# Editing a minibinder against a probable thymidylate kinase

A lone tryptophan stands among the leucines, tyrosines and scattered charges of this largely helical site on a probable thymidylate kinase from Nitrososphaerota. The structures and binding effects described here are all computed, and none is measured.

Target: MDGQGLIVAIEGIDGAGKTTQAKRLVRFLRSKGMAAKYTAEPTSSVLGKMIKSYLRRGGVDPHLLALLFAADRIYHLKKTVNPMLEKGHIVVCDRYLYSSYAYQGVMTGQPLWVREINRMAPHPDIAVLLDISVEEALRRKKRRISFEDPDFLEQVRGEYLRLCESGLMVKIDAGGEIDAVFRELVKVVAPRLGLKHET

Starting minibinder: EDLDEIVEELMERYGLTLEEVALAYVAAGIVANRFGADDEEELRYVRAAAERLREARDAGGSPTLRDIIRFLEEQ

Backbone model:
Amino acid sequence: MDGQGLIVAIEGIDGAGKTTQAKRLVRFLRSKGMAAKYTAEPTSSVLGKMIKSYLRRGGVDPHLLALLFAADRIYHLKKTVNPMLEKGHIVVCDRYLYSSYAYQGVMTGQPLWVREINRMAPHPDIAVLLDISVEEALRRKKRRISFEDPDFLEQVRGEYLRLCESGLMVKIDAGGEIDAVFRELVKVVAPRLGLKHET
Amino acid sequence: EDLDEIVEELMERYGLTLEEVALAYVAAGIVANRFGADDEEELRYVRAAAERLREARDAGGSPTLRDIIRFLEEQ
């Protein structure tokens, strides 16, 4: 693993503060002298744009959407993530593999198939769930889209929590203020990246 | 290779649906990862998967992800 970077995945239902926390984490790691990069899924590729369009419209076939996310992830790994890892960068990924396990697992009702179509994707070295209640997540959002049905979001949150229970992700309570959530994020991530707490 | 150009090629030249394009990419990515393929080899897998999907559809078939993976592994 010498010279190889790491993937840090930031996960959670919409409204959990993933983008804010992920970008802040990148700035923090850089202030500590580390080569950290921000990236996100879905990407800005033609596949990622199609995904975003379907998410706004709703009514897309769940199996098609799952395949589009998996294909976009292959592209993301090839074009962006793997080159950064080869340079020894810490790649902070705003949504990654476990977003598909949670969202598409619920949408398709076929969690094993979702894992199969994503089996070439490496698991993140660190995965963090920014956990927030569905009620609070919906209160924070500015508009409704296809993923904003409360019952659906409860199921997605449930799948994320199961991933935490299995040891694949570390849960952080994201219901608090932004600074408090960030301090908890650093407590989880920094030791695993080899940062000493003398600062 | 530019992803926009490849997607456009698969849809226009091979007549694939978006689902078939996504399926080809996923199958090729799995096989390329298994065999340690470089980018050029992976693109060959994508195109082989696309041709297989086109041929199967023309024959009234609907191959699964596993069918396409098996086909690519035998290439």
């Amino acid at each position: 693993m010498d010279g190889q970077g790491l993937i840090v995945a930031i996960e959670g239902i919409d409204g959990a503060g993933k983008t804010t926390q992920a970008k802040r984490l990148v700035r923090f790691l850089r202030s500590k002298g580390m080569a950290a990069k921000y990236t996100a899924e879905p990407t800005s590729s033609v596949l990622g744009k199609m995904i975003k369009s379907y998410l706004r419209r709703g009514g897309v076939d769940p199996h098609l959407l799952a395949l589009l996310f998996a294909a976009d992830r292959i592209y993301h790994l090839k074009k962006t993530v793997n080159p950064m890892l080869e340079k020894g960068h810490i790649v902070v990924c705003d949504r990654y593999l476990y977003s598909s396990y949670a969202y598409q697992g619920v949408m398709t009702g076929q969690p094993l198939w979702v894992r199969e179509i994503n089996r070439m994707a490496p698991h993140p070295d660190i995965a963090v769930l920014l956990d927030i209640s569905v009620e609070e997540a919906l209160r924070r959002k500015k508009r409704r889209i296809s993923f904003e049905d409360p019952d659906f979001l409860e199921q997605v949150r449930g799948e994320y929590l199961r991933l935490c229970e299995s040891g694949l992700m570390v849960k952080i309570d994201a219901g608090g203020e932004i600074d408090a959530v960030f301090r908890e994020l650093v407590k989880v991530v920094a030791p695993r990246l080899g940062l000493k707490h003398e600062t | 290779e530019d992803l926009d150009e490849i997607v456009e090629e698969l849809m226009e030249r091979y007549g694939l649906t978006l689902e078939e394009v996504a399926l080809a990419y996923v199958a090729a990515g799995i096989v390329a990862n298994r065999f340690g393929a470089d980018d050029e080899e992976e693109l060959r897998y994508v195109r082989a998967a696309a041709e297989r999907l086109r041929e199967a559809r023309d024959a009234g078939g609907s191959p699964t992800l596993r069918d396409i993976i098996r086909f690519l592994e035998e290439q």

The binder has 75 residues in four helices, and its second helix runs along the target from Met50 and Tyr54 to Met120. Edited positions always belong to the binder, and each round builds on the best design so far.

## Round 1: valine in place of Asp4, alanine in place of Leu18, phenylalanine in place of Leu23

Predicted binding by this variant trails far behind the starting design. Leu18 originally rests against the target's Met50, Tyr54 and Leu68, while Asp4 meets its Val46 and Leu23 grazes its Leu67. The variant cannot be placed reliably. Alanine plausibly leaves a hydrophobic gap, though any of the edits could contribute.

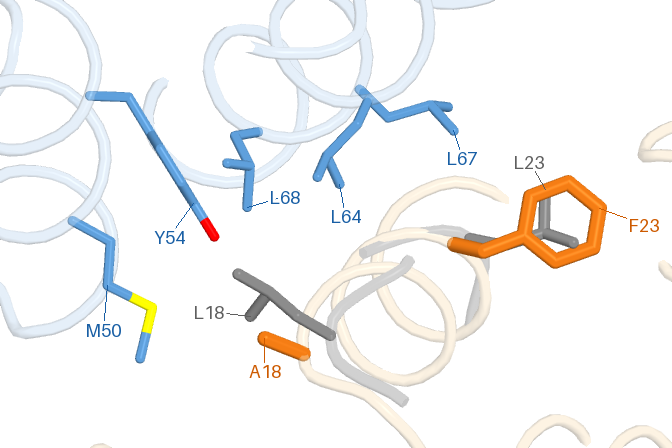
Ala18 and Phe23, overlaid on the earlier pose near target Met50, Tyr54 and Leu67, with old side chains gray, new ones orange and target residues blue. Only one of the repeated predictions is pictured each time, with dashes for its possible hydrogen bonds; the text follows the consensus of the predictions, so the two can differ.

## Round 2: isoleucine in place of Asp39, aspartate in place of Glu42

According to the prediction, Ile39 and Asp42 make the binder much worse at holding the target. Both original acids lie by the target's Lys78. The new pose is uncertain, but removing one charge and shortening the other side chain may spoil that pairing.

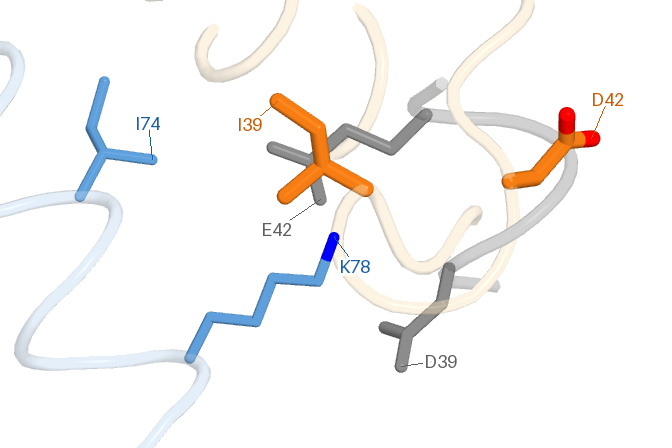
Ile39 and Asp42, overlaid on the earlier pose near target Ile74 and Lys78.

## Round 3: leucine in place of Ile6, glutamine in place of Glu51

Leu6 and Gln51 together help predicted binding, and both are carried forward. Neither position touches the target consistently, before or after, and the binder's Val7 even loses target Val46. The contacts do not explain the gain.

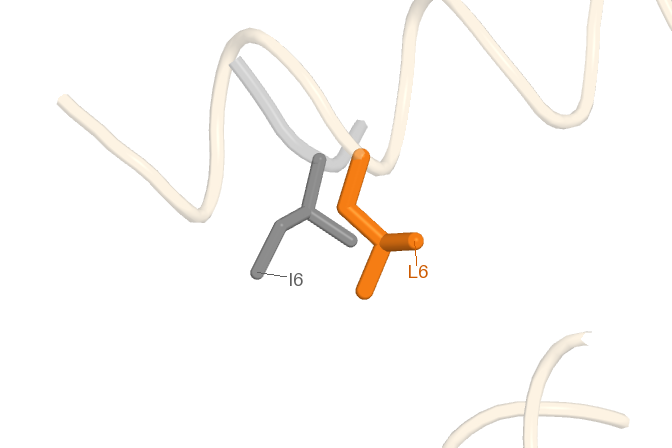
Leu6, with no target residue close enough to draw.

## Round 4: isoleucine in place of Val26, phenylalanine in place of Arg66

Computed affinity with Ile26 and Phe66 falls sharply from the best design so far. Val26 nestles among the target's Ala70, Ala71, Ile74 and Ile117, and Arg66 forms a salt bridge with its Glu116. No dependable pose emerges. Isoleucine may crowd a snug spot, and phenylalanine cannot pair with an acid.

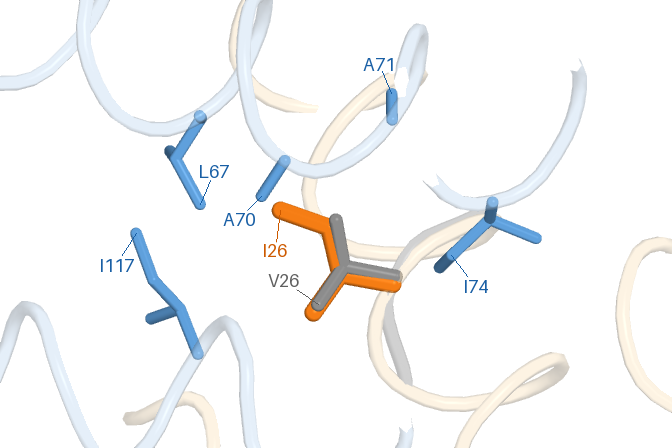
Ile26, overlaid on the earlier pose among target Ala70, Ala71, Ile74 and Ile117.

## Round 5: threonine in place of Asn33, glutamate in place of Asp39

The thing to know about Thr33 and Glu39 is that they greatly weaken the modelled interaction. Threonine keeps asparagine's contact with target Met120, and Glu39 loses only a faint touch on target Lys78. Such small shifts hardly account for the drop.

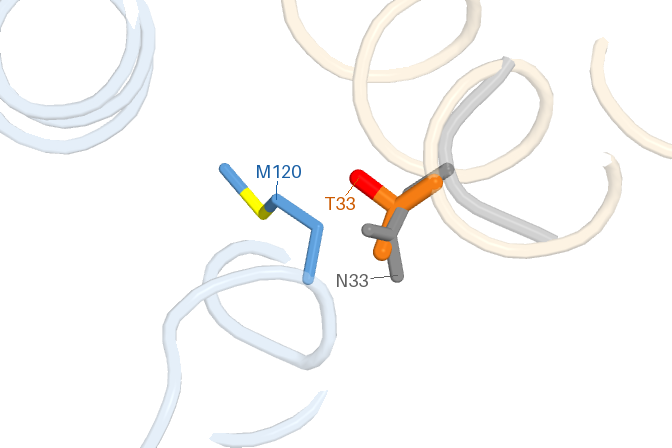
Thr33 beside target Met120.

## Round 6: tyrosine in place of Gly29, arginine in place of Ile30, lysine in place of Glu42

Predicted binding by this variant falls far short of the best design so far, and its placement is unreliable. Gly29 skims the target's Ile74 and Met120, probably leaving little room for a ring. Ile30 lies against its Ile117, Arg119 and Met120, and Glu42 bridges to its Lys78, so both new positive charges could face repulsion.

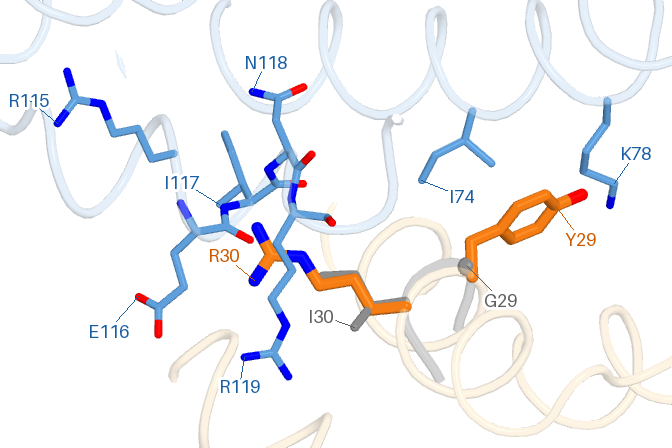
Arg30 and Tyr29, overlaid on the earlier pose near target Ile74, Ile117 and Arg119.

## Round 7: aspartate in place of Glu1, tryptophan in place of Leu23

The prediction has Asp1 and Trp23 making the binder worse at holding the target. Tryptophan meets target Leu67 more fully than leucine does, but the shorter Asp1 gives up a hydrogen bond to target Tyr75, and binder Arg66 loses its salt bridge. Those polar losses may outweigh the added packing.

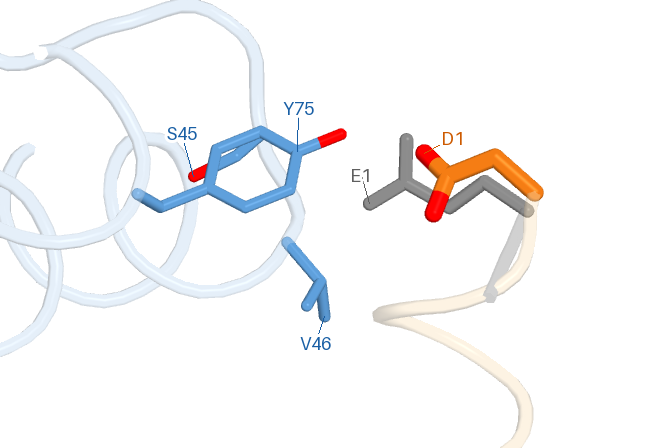
Asp1 near target Ser45, Val46 and Tyr75.

## Round 8: tyrosine in place of Leu18, aspartate in place of Gly29, alanine in place of Ile30

These edits badly hurt computed binding and leave the pose in doubt. Tyrosine may fit poorly where Leu18 meets the target's Met50, Tyr54, Leu64 and Leu68. Asp29 would bring charge to a greasy surface, and Ala30 would cover less of target Ile117 and Met120.

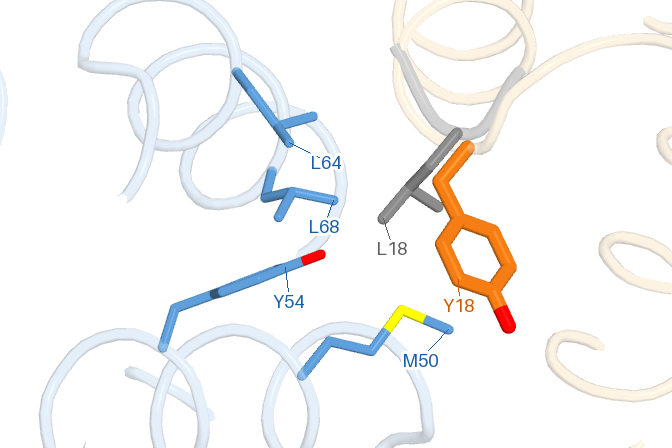
Tyr18, overlaid on the earlier pose among target Met50, Tyr54, Leu64 and Leu68.

## Round 9: arginine in place of Leu18, valine in place of Leu65

Predicted affinity with Arg18 and Val65 drops steeply, with no trustworthy pose. Arginine would put a charge into the hydrophobic patch that Leu18 occupies, while valine may not reach the target's Glu116 and Ile117 as Leu65 does.

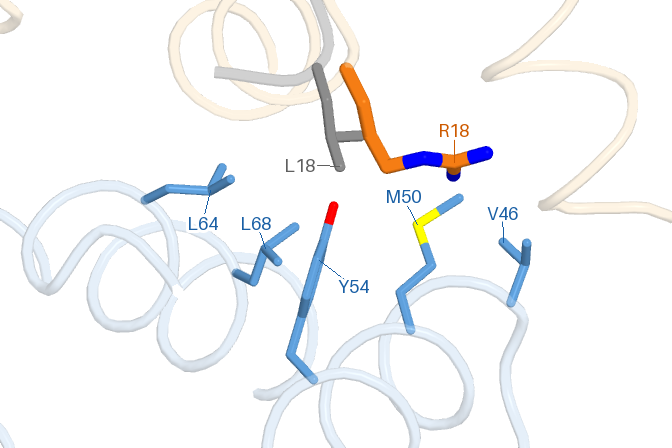
Arg18, overlaid on the earlier pose near target Met50, Tyr54, Leu64 and Leu68.

## Round 10: glutamine in place of Glu42, isoleucine in place of Leu65, valine in place of Ile69

This combination weakens the modelled interaction severely. Neutral Gln42 only brushes target Lys78, so the salt bridge is gone. Ile65 leaves the target's Glu116 and Ile117 to graze its Leu67, and Val69 loses a light contact with its Arg119. Binder Tyr25 gains target Leu47, apparently too little to compensate.

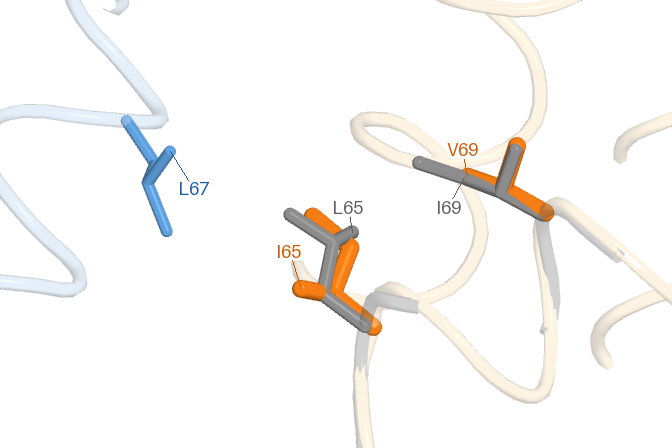
Ile65 and Val69 with target Leu67, the old binder overlaid on the new pose.

## Round 11: isoleucine in place of Leu3, lysine in place of Leu23, methionine in place of Ile30

Predicted binding by this variant trails the best design so far. Ile3 keeps target Tyr75 but trades Val46 and Leu47 for Lys78. Met30 keeps target Met120 but lets go of Ile117 and Arg119, and binder Leu65 also loses Ile117. Lys23, like leucine, just skims target Leu67. The lost packing probably outweighs new contacts from the binder's Val7 and Met11.

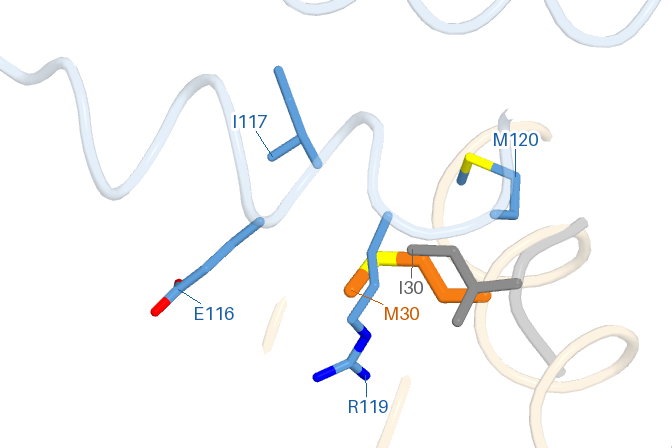
Met30 near target Ile117, Arg119 and Met120.

## Round 12: leucine in place of Ile30, leucine in place of Arg66

According to the prediction, these leucines make the binder far worse at holding the target. Leu30 keeps target Met120 but exchanges Ile117 and Arg119 for Ile74, while Leu66 abandons the salt bridge to target Glu116. Either change could be responsible.

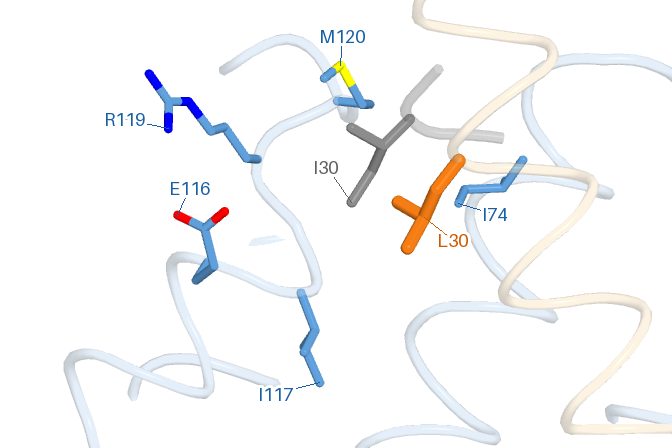
Leu30 near target Ile74, Ile117, Arg119 and Met120.

## Round 13: glutamate in place of Asp4, alanine in place of Asn33, lysine in place of Arg34

Glu4, Ala33 and Lys34 together help computed binding, and all are kept. Glu4 holds the contact with target Val46, Ala33 touches target Met120 more lightly, and position 34 still has no lasting partner. The contacts offer no explanation, though glutamate and alanine generally suit helices better than the residues they replace.

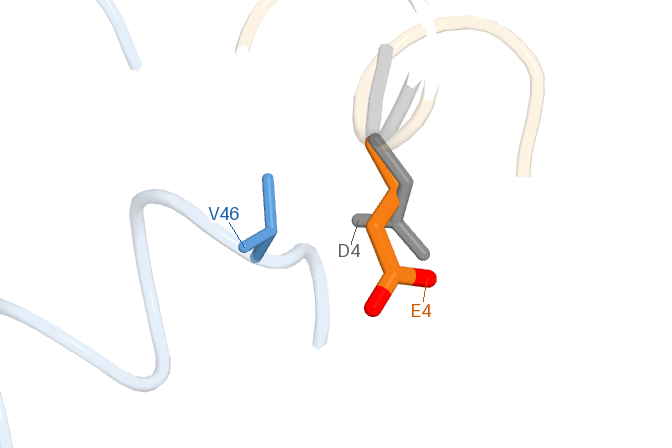
Glu4 beside target Val46.

## Round 14: methionine in place of Glu19, isoleucine in place of Leu65

Predicted affinity with Met19 and Ile65 rises above the best design so far, and both are carried forward. Glu19 sits near the like charge of target Asp61, whereas neutral Met19 lies against target Leu64, a plausible source of the gain. Ile65 keeps target Ile117 this time, unlike in round 10, suggesting that its fit depends on the accompanying edits. Binder Ala33 also settles against target Met120.

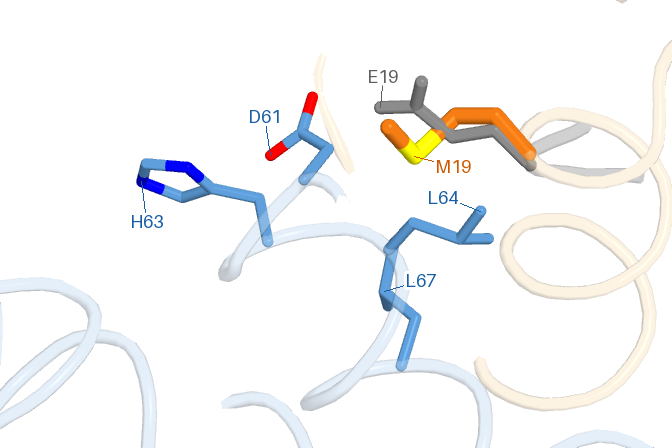
Met19 near target Asp61, His63, Leu64 and Leu67.

## Round 15: methionine in place of Leu18, methionine in place of Leu23

These methionines leave the modelled interaction about as strong as before, and are not adopted. Met18 keeps the target's Met50 and Leu68 but loses Tyr54 and Leu64, while Met23 eases away from its Leu67. A flexible hydrophobic chain seems an adequate substitute here.

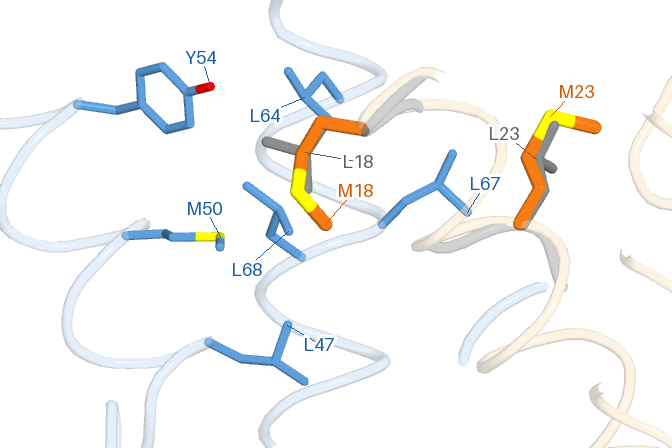
Met18 and Met23 near target Met50, Tyr54, Leu67 and Leu68.

## The final design and what the target wants

The best design overall combines the edits of rounds 3, 13 and 14. It has a confidently modelled interface and is predicted to bind far better than the start.

Final minibinder: EDLEELVEELMERYGLTLMEVALAYVAAGIVAAKFGADDEEELRYVRAAAQRLREARDAGGSPTIRDIIRFLEEQ

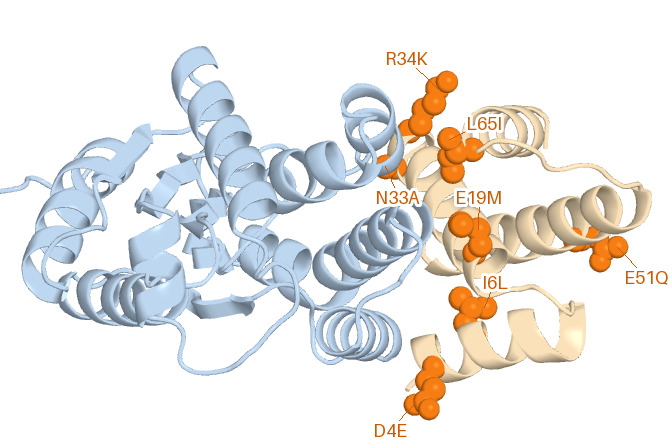
The final complex, target pale blue and binder pale orange, with side chains that differ from the start as orange spheres.

The predictions favor a fitted hydrophobic stripe along the binder's second helix. That means leucine or methionine at 18 against target Met50 and Leu68, methionine at 19 against Leu64, valine at 26 over Ala70 and Ala71, and isoleucine at 30 against Ile117 and Met120. Binder Leu3 extends the stripe to target Val46, Leu47 and Tyr75, and leucine or isoleucine at 65 covers target Ile117. At the edges, binder Glu42 pairs with target Lys78, and binder Arg66 with target Glu116.

They argue against losing those salt bridges, keeping an acid near target Asp61, enlarging binder Gly29, replacing binder Ile30, or putting a tiny, aromatic or charged side chain at 18. Because every round changes several residues at once, these preferences remain inferences.